# Nanobody variants against a Parcubacteria ABM domain-containing protein

Target sequence: MIHKLAQFTVREGKLDSAESAIRAFVSAVKASEPDTVIYAAFKKPDGYSFVHIMSFRDEEAERRHRLSEHAKLFTSALYPLCVEPPSFVDLALIGSNTDSIV

Starting nanobody (VHH): QVQLAETGGGLVQPGGARTLSCAASESISNIKFLGWYRQAPGKPRELVAEISRRGNKKYGDSLKGRFTISRDNAANTVNLQMNNLAPEDTALYYCNAEKYDGFIADPYWGQGTQVTVSS

The two are predicted to dock like this:
């Protein structure tokens, strides 16, 4: 199981476009990526900063996600709206109350 | 920008062996998938072998058992050992690297090295 965290901040006046793009992306992941076990998009209290948490069953699941047309479309729509390119970090699972991401 | 340089191609007799090597312009520890593809005249490009950053190997359906992919972190290369070569293995062999960039994956290709198997 592979876990990632993505973070980004959206420019003022671009929130509606960014959230529309995020919703479309998450919907596409839900519809077409059964091996992406978690993709959750959160907005921070400042209203402009976002956190995406994702868990892939294996390397091939992450590869399929990153090669998808919906990931390309999302990148093209989102990146111009961000104050800087989104950051990514790898996460190591320490514990979970559910077996679905173990 | 990952630059890839293939070496080791050439003429070989049927039943012979050959090792292809691919040197990367950056550390291969940062590259998620490294592999070899081939294209014979009039045929589509096909997977020969790939190796993930975690060491998982995948081979083309008809090639498993004769070909072995390996990575050499010290030399910063990915290698393809080819054994028992046959005329149908004649092709232009390409090195491929797939590096993640943000939400997507970016592919990088070498210029290719020719392997020719002739009796």

The target is an ABM domain-containing protein from the Parcubacteria group. Its site combines a charged helical stretch (E59, E60, E62, R63, R66) with a largely hydrophobic patch where helix residues (F25, F74, L78, Y79) meet strand residues (A6, F8, Y39, F88) and loop residue P86. The starting nanobody faces the charged stretch with all three CDRs and reaches the patch with CDR3.

Binding has not been measured, and all structures and outcomes here are computed predictions. Numbering is sequential along each chain and follows no antibody scheme. Every swap is in the binder, and each variant is compared with its parent, the best design so far.

## 1. R53N and Y100Q

With R53N and Y100Q, predicted binding is greatly reduced. In the parent, R53 in CDR2 only grazes target E59, while Y100 in CDR3 lies against target E62 and R66. The variant has no reliable bound structure. Losing the ring is the likelier cause, though the swaps are not separated.

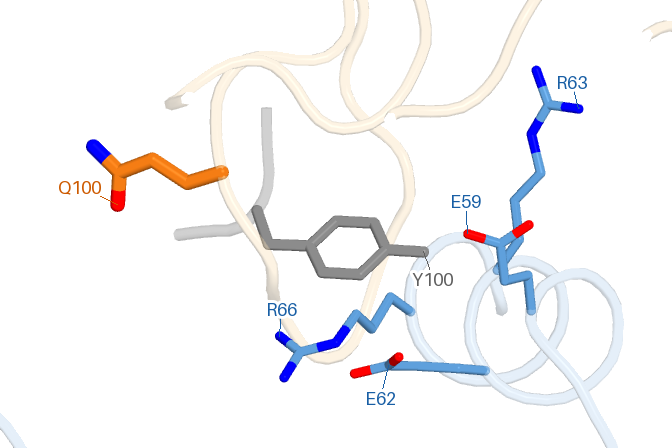
Y100Q near target E62 and R66, overlaid on the parent's pose, with the old side chain gray, the new one orange and target residues blue. Dashes in these pictures mark polar contacts in a single prediction; a bond that most other predictions lack is treated as absent in the text.

## 2. Y100A and G102N

Pairing Y100A with G102N sharply reduces predicted binding and leaves the binder's placement uncertain. Alanine removes the ring that meets target E62 and R66. Binder G102 makes a backbone hydrogen bond to target R66, possibly in a conformation that suits glycine best.

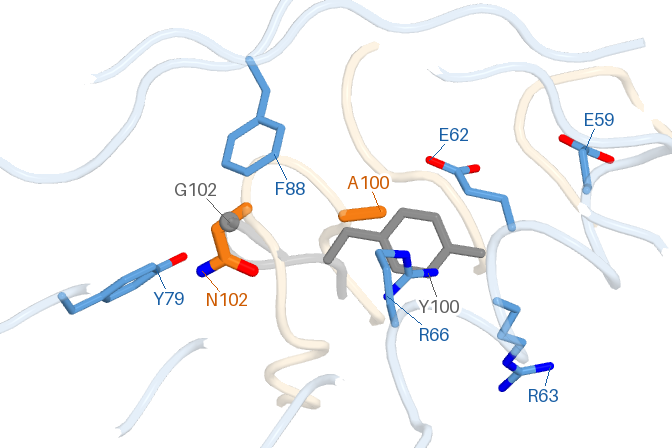
Y100A and G102N near target E62, R66, Y79 and F88.

## 3. R54G

R54G leaves predicted binding essentially unchanged and is not kept. The CDR2 arginine rests on target I2 and E59, whereas glycine just brushes E59. Binder N56 loses its hydrogen bond to target E59, and binder F103 gains contact with target L78. The long side chain appears dispensable.

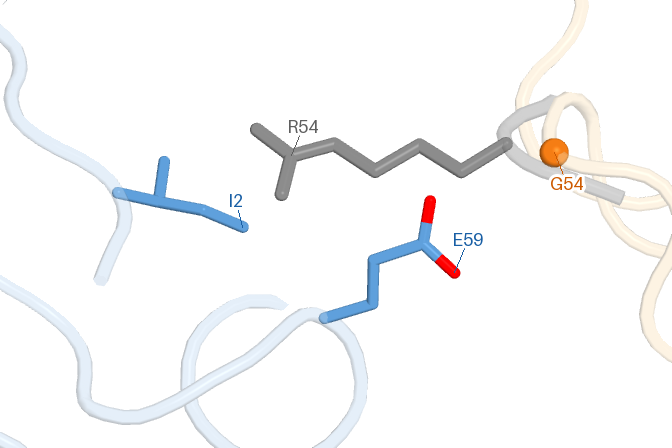
R54G beside target I2 and E59.

## 4. E50R and G102D

Predicted binding is reduced by E50R with G102D. E50 in CDR2 forms a salt bridge with target R63 but also sits near target E60. Arginine could relieve the acid-acid repulsion while turning the bridge into a clash of positive charges, and aspartate may strain CDR3. With no dependable pose, both remain inferences.

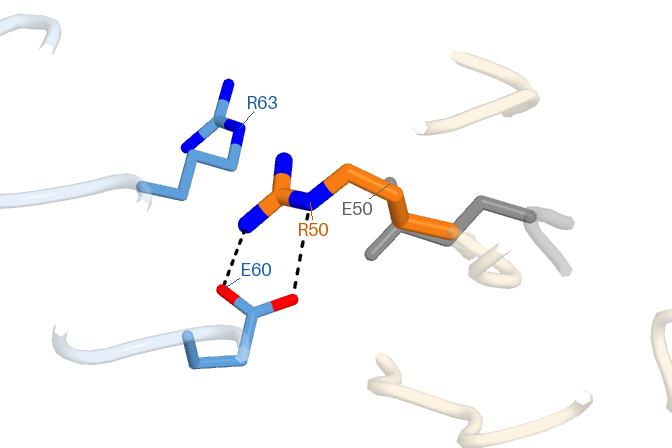
E50R beside target E60 and R63.

## 5. F33Y, S52L and G102D

Together, F33Y, S52L and G102D greatly reduce predicted binding. In the parent, F33 in CDR1 leans on target R63, and S52 in CDR2 hydrogen-bonds to target E59. Leucine cannot make that side-chain bond, and binder G102 is again replaced. No clear complex emerges, and no single swap can be blamed.

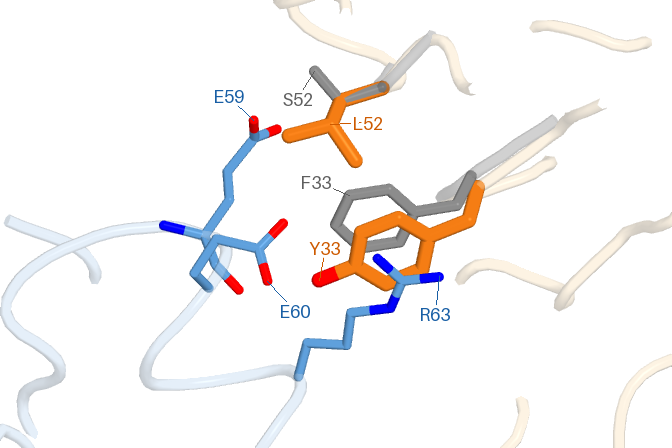
F33Y and S52L overlaid on the parent's pose, near target E59, E60 and R63.

## 6. Y100R, F103Y and I104V

This variant carries Y100R, F103Y and I104V, and its predicted binding is strongly reduced. Binder F103 normally nestles among target A6, F74, Y79, P86 and F88, with binder I104 against target A71 and K72. The variant cannot be placed reliably. Plausible costs are a hydroxyl in the hydrophobic patch, a shorter side chain at 104 and a positive charge beside target R66.

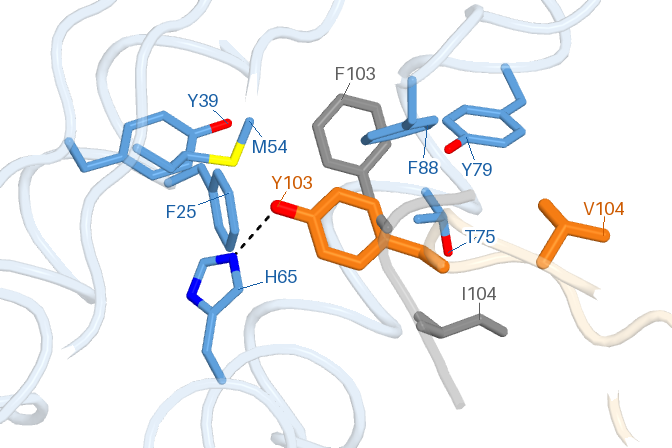
F103Y and I104V with target F25, Y39, T75, Y79 and F88.

## 7. N56R

After N56R, predicted binding is about the same. This CDR2 position trades a hydrogen bond to target E59 for a salt bridge with target E60, apparently an even exchange on this acidic surface. The swap is not carried forward.

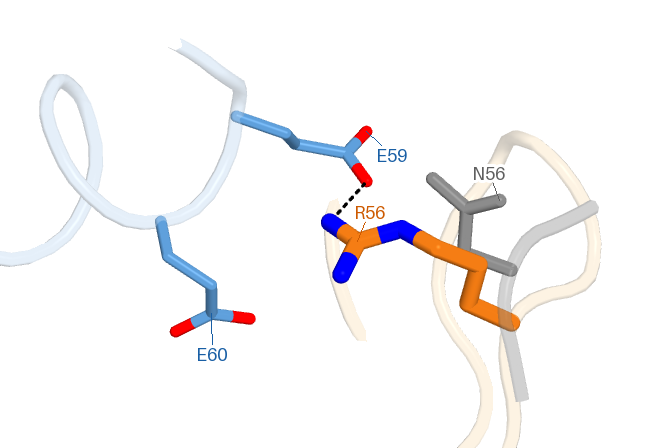
N56R beside target E59 and E60.

## 8. Y100T, G102A and F103Y

A large reduction in predicted binding follows Y100T, G102A and F103Y. The swaps alter two residues that hold target R66, along with the ring in the hydrophobic patch. The resulting pose is too uncertain to show which matters most.

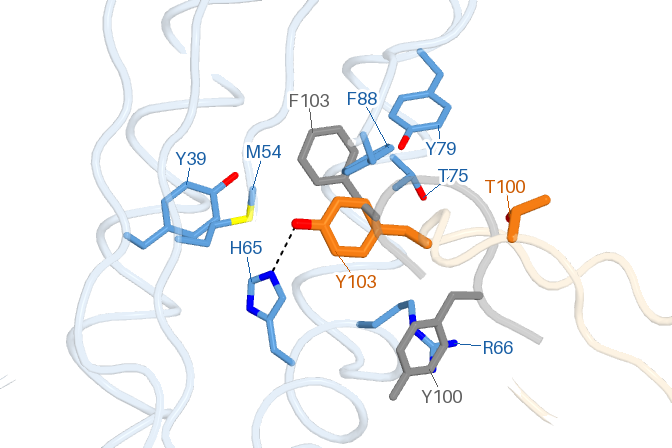
F103Y and Y100T with target Y39, R66, Y79 and F88.

## 9. Y100P and F103V

Y100P plus F103V reduces predicted binding severely, with no trustworthy pose. Both CDR3 rings disappear. Proline may distort the loop near target E62 and R66, and valine is probably too short to fill the patch.

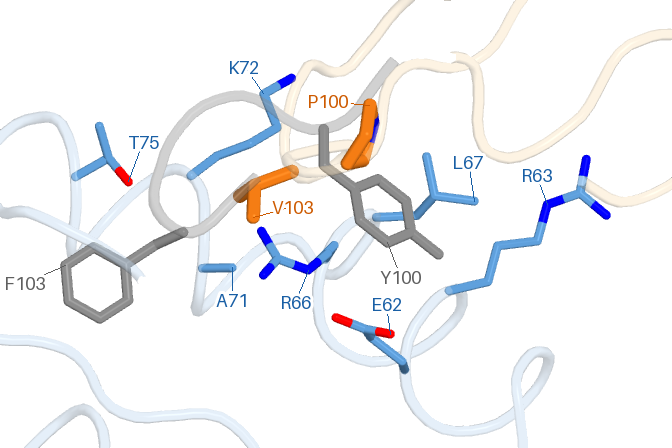
F103V and Y100P overlaid on the parent's pose, near target E62, R66, A71 and T75.

## 10. F33L

With F33L alone, predicted binding is greatly reduced and the binder has no well-defined position. Leucine is still hydrophobic, so the result suggests that target R63 favors a flat aromatic face, a common partner for arginine.

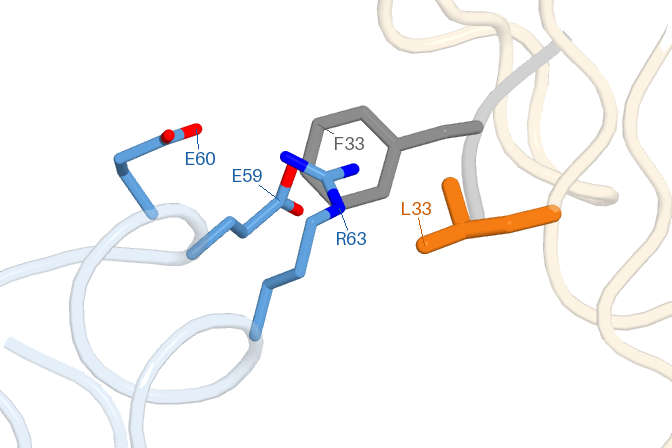
F33L near target E59, E60 and R63.

## 11. F33Y and D101E

Combining F33Y with D101E improves predicted binding. Tyrosine keeps a ring against target R63, and binder E101 lightly touches target R66, where aspartate has no stable contact.

Elsewhere, binder I104 gains a backbone hydrogen bond to target R66, binder F103 reaches target L78, and binder E50 no longer sits near target E60. Against that, binder S52 and R54 lose their hydrogen bond and packing with target E59, though R54 still rests there in later comparisons, and binder K58 approaches the like-charged target R63. Neither swap can be credited alone, and both enter the new parent.

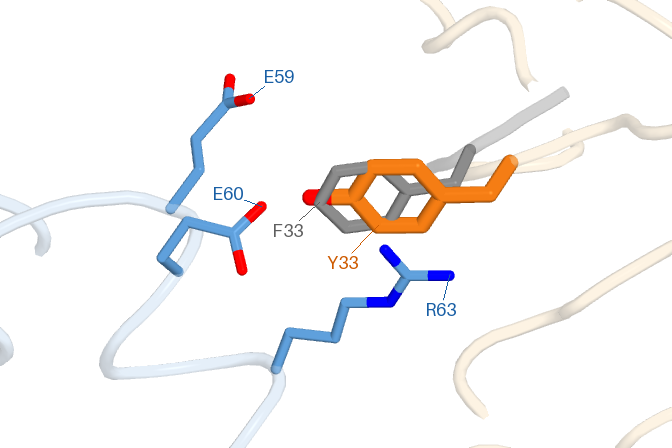
F33Y near target E59, E60 and R63.

## 12. A105N

Predicted binding is sharply reduced by A105N. The CDR3 alanine fits against target R66 and L67 and shares a backbone-to-backbone hydrogen bond with R66. The variant yields no credible complex, perhaps because a larger, polar side chain prevents such close approach.

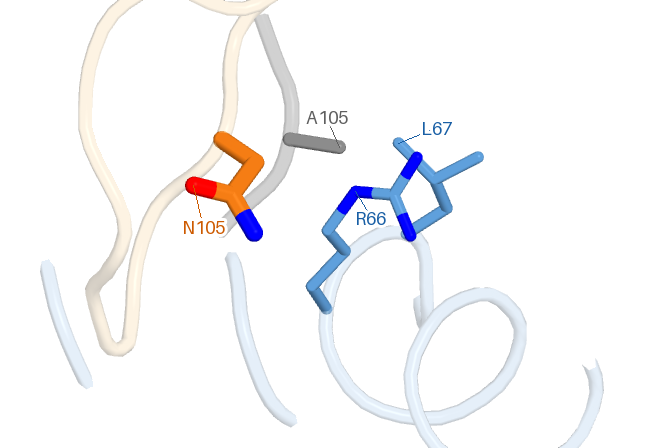
A105N beside target R66 and L67.

## 13. K32N

K32N gives improved predicted binding and joins the parent. The CDR1 lysine sits near target K4, whereas asparagine makes no lasting contact, so relief of charge repulsion is a likely explanation. Binder Y33 gains a hydrogen bond to target E60, and binder S52 and R54 engage target E59, although binder I104 loses its backbone bond to target R66.

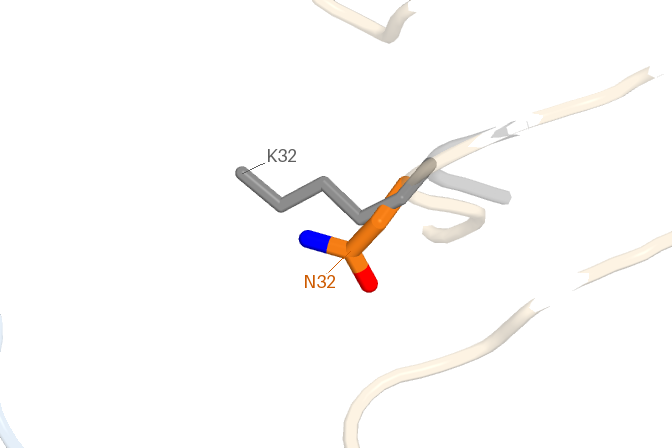
K32N, with no target residue close enough to be drawn.

## 14. F103W

F103W makes little difference to predicted binding. Tryptophan keeps phenylalanine's contacts in the patch, adds target F25 and H52, and hydrogen-bonds to target Y39. The larger ring fits, but the contacts do not explain why it brings no gain. The parent keeps F103.

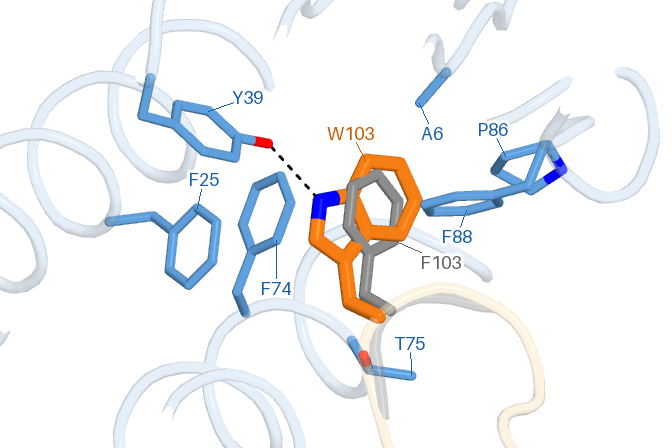
F103W among target A6, F25, Y39, F74 and F88.

## 15. R54G, F103W and D106V

When R54G, F103W and D106V come together, predicted binding is improved, and all three are carried forward. Binder G54 replaces side-chain packing on target E59 with a backbone hydrogen bond, and binder W103 again reaches target F25 and Y39. Position 106 in CDR3 has no persistent contact before or after.

R54G and F103W are each neutral alone, the former on an earlier parent. The gain could therefore come from their combination or from an indirect effect of D106V.

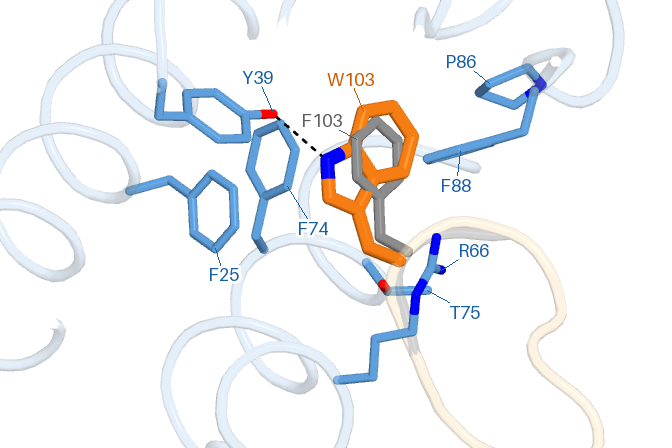
F103W among target F25, Y39, F74, P86 and F88.

## 16. Y33Q, Y100F and I104P

Y33Q, Y100F and I104P leave predicted binding greatly reduced and the pose unresolved. Glutamine replaces the tyrosine that covers target R63 and bonds to target E60, and proline may bend CDR3 beside target A71 and K72. Y100F removes only a hydroxyl, but its own effect is unknown.

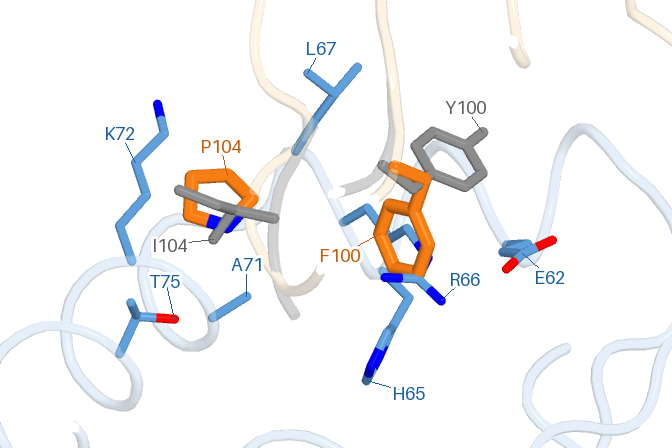
I104P and Y100F overlaid on the parent's pose, near target E62, R66, A71 and K72.

## 17. G54S

Predicted binding is effectively unchanged by G54S. Serine retains the backbone hydrogen bond to target E59 and adds one from its side chain, which may merely replace bonds to water. The parent keeps glycine.

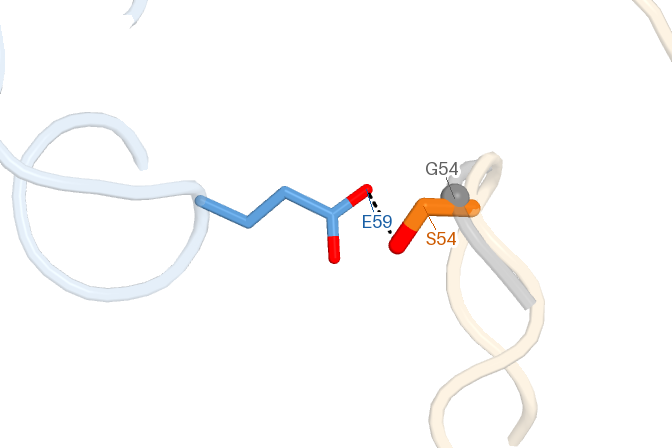
G54S beside target E59.

## The final design

Variant 15 is the best overall. It carries K32N, F33Y, R54G, D101E, F103W and D106V, and its predicted binding is greatly improved over the start.

Final sequence: QVQLAETGGGLVQPGGARTLSCAASESISNINYLGWYRQAPGKPRELVAEISRGGNKKYGDSLKGRFTISRDNAANTVNLQMNNLAPEDTALYYCNAEKYEGWIAVPYWGQGTQVTVSS

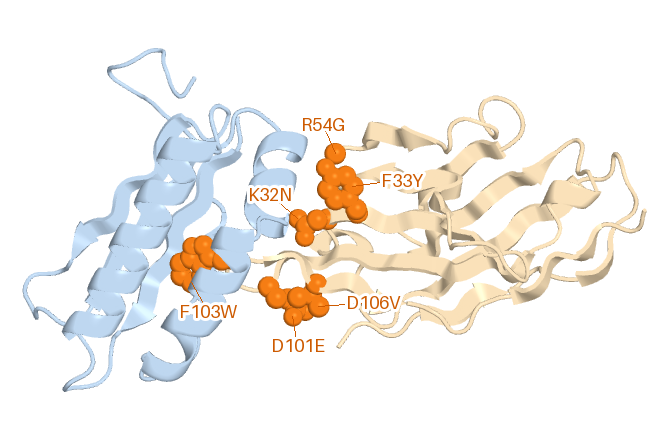
The final complex, with the target pale blue, the binder pale orange and side chains that differ from the start as orange spheres.

## What this target wants

The predictions favor a CDR3 that fills the hydrophobic patch with phenylalanine or tryptophan at 103 and lays a hydrophobic I104 against target A71 and K72. Small residues at binder 102 and 105 appear to let the backbone bond to target R66, with binder Y100 alongside. Positions 100, 102 and 104 change only in combinations, so their individual needs are less certain.

Along the charged helix, the favored binder surrounds target R63 with an aromatic ring at 33 and acids at 50 and 98. Binder S52, N56 and the backbone at 54 hydrogen-bond to target E59, with 54 and 56 tolerating substitution. Binder R53 forms a salt bridge with target D90, despite lying near target K4.

At binder 32, neutral asparagine is favored over lysine. The predictions argue against leucine at 33, asparagine at 105, and replacing several of CDR3's main contact residues at once.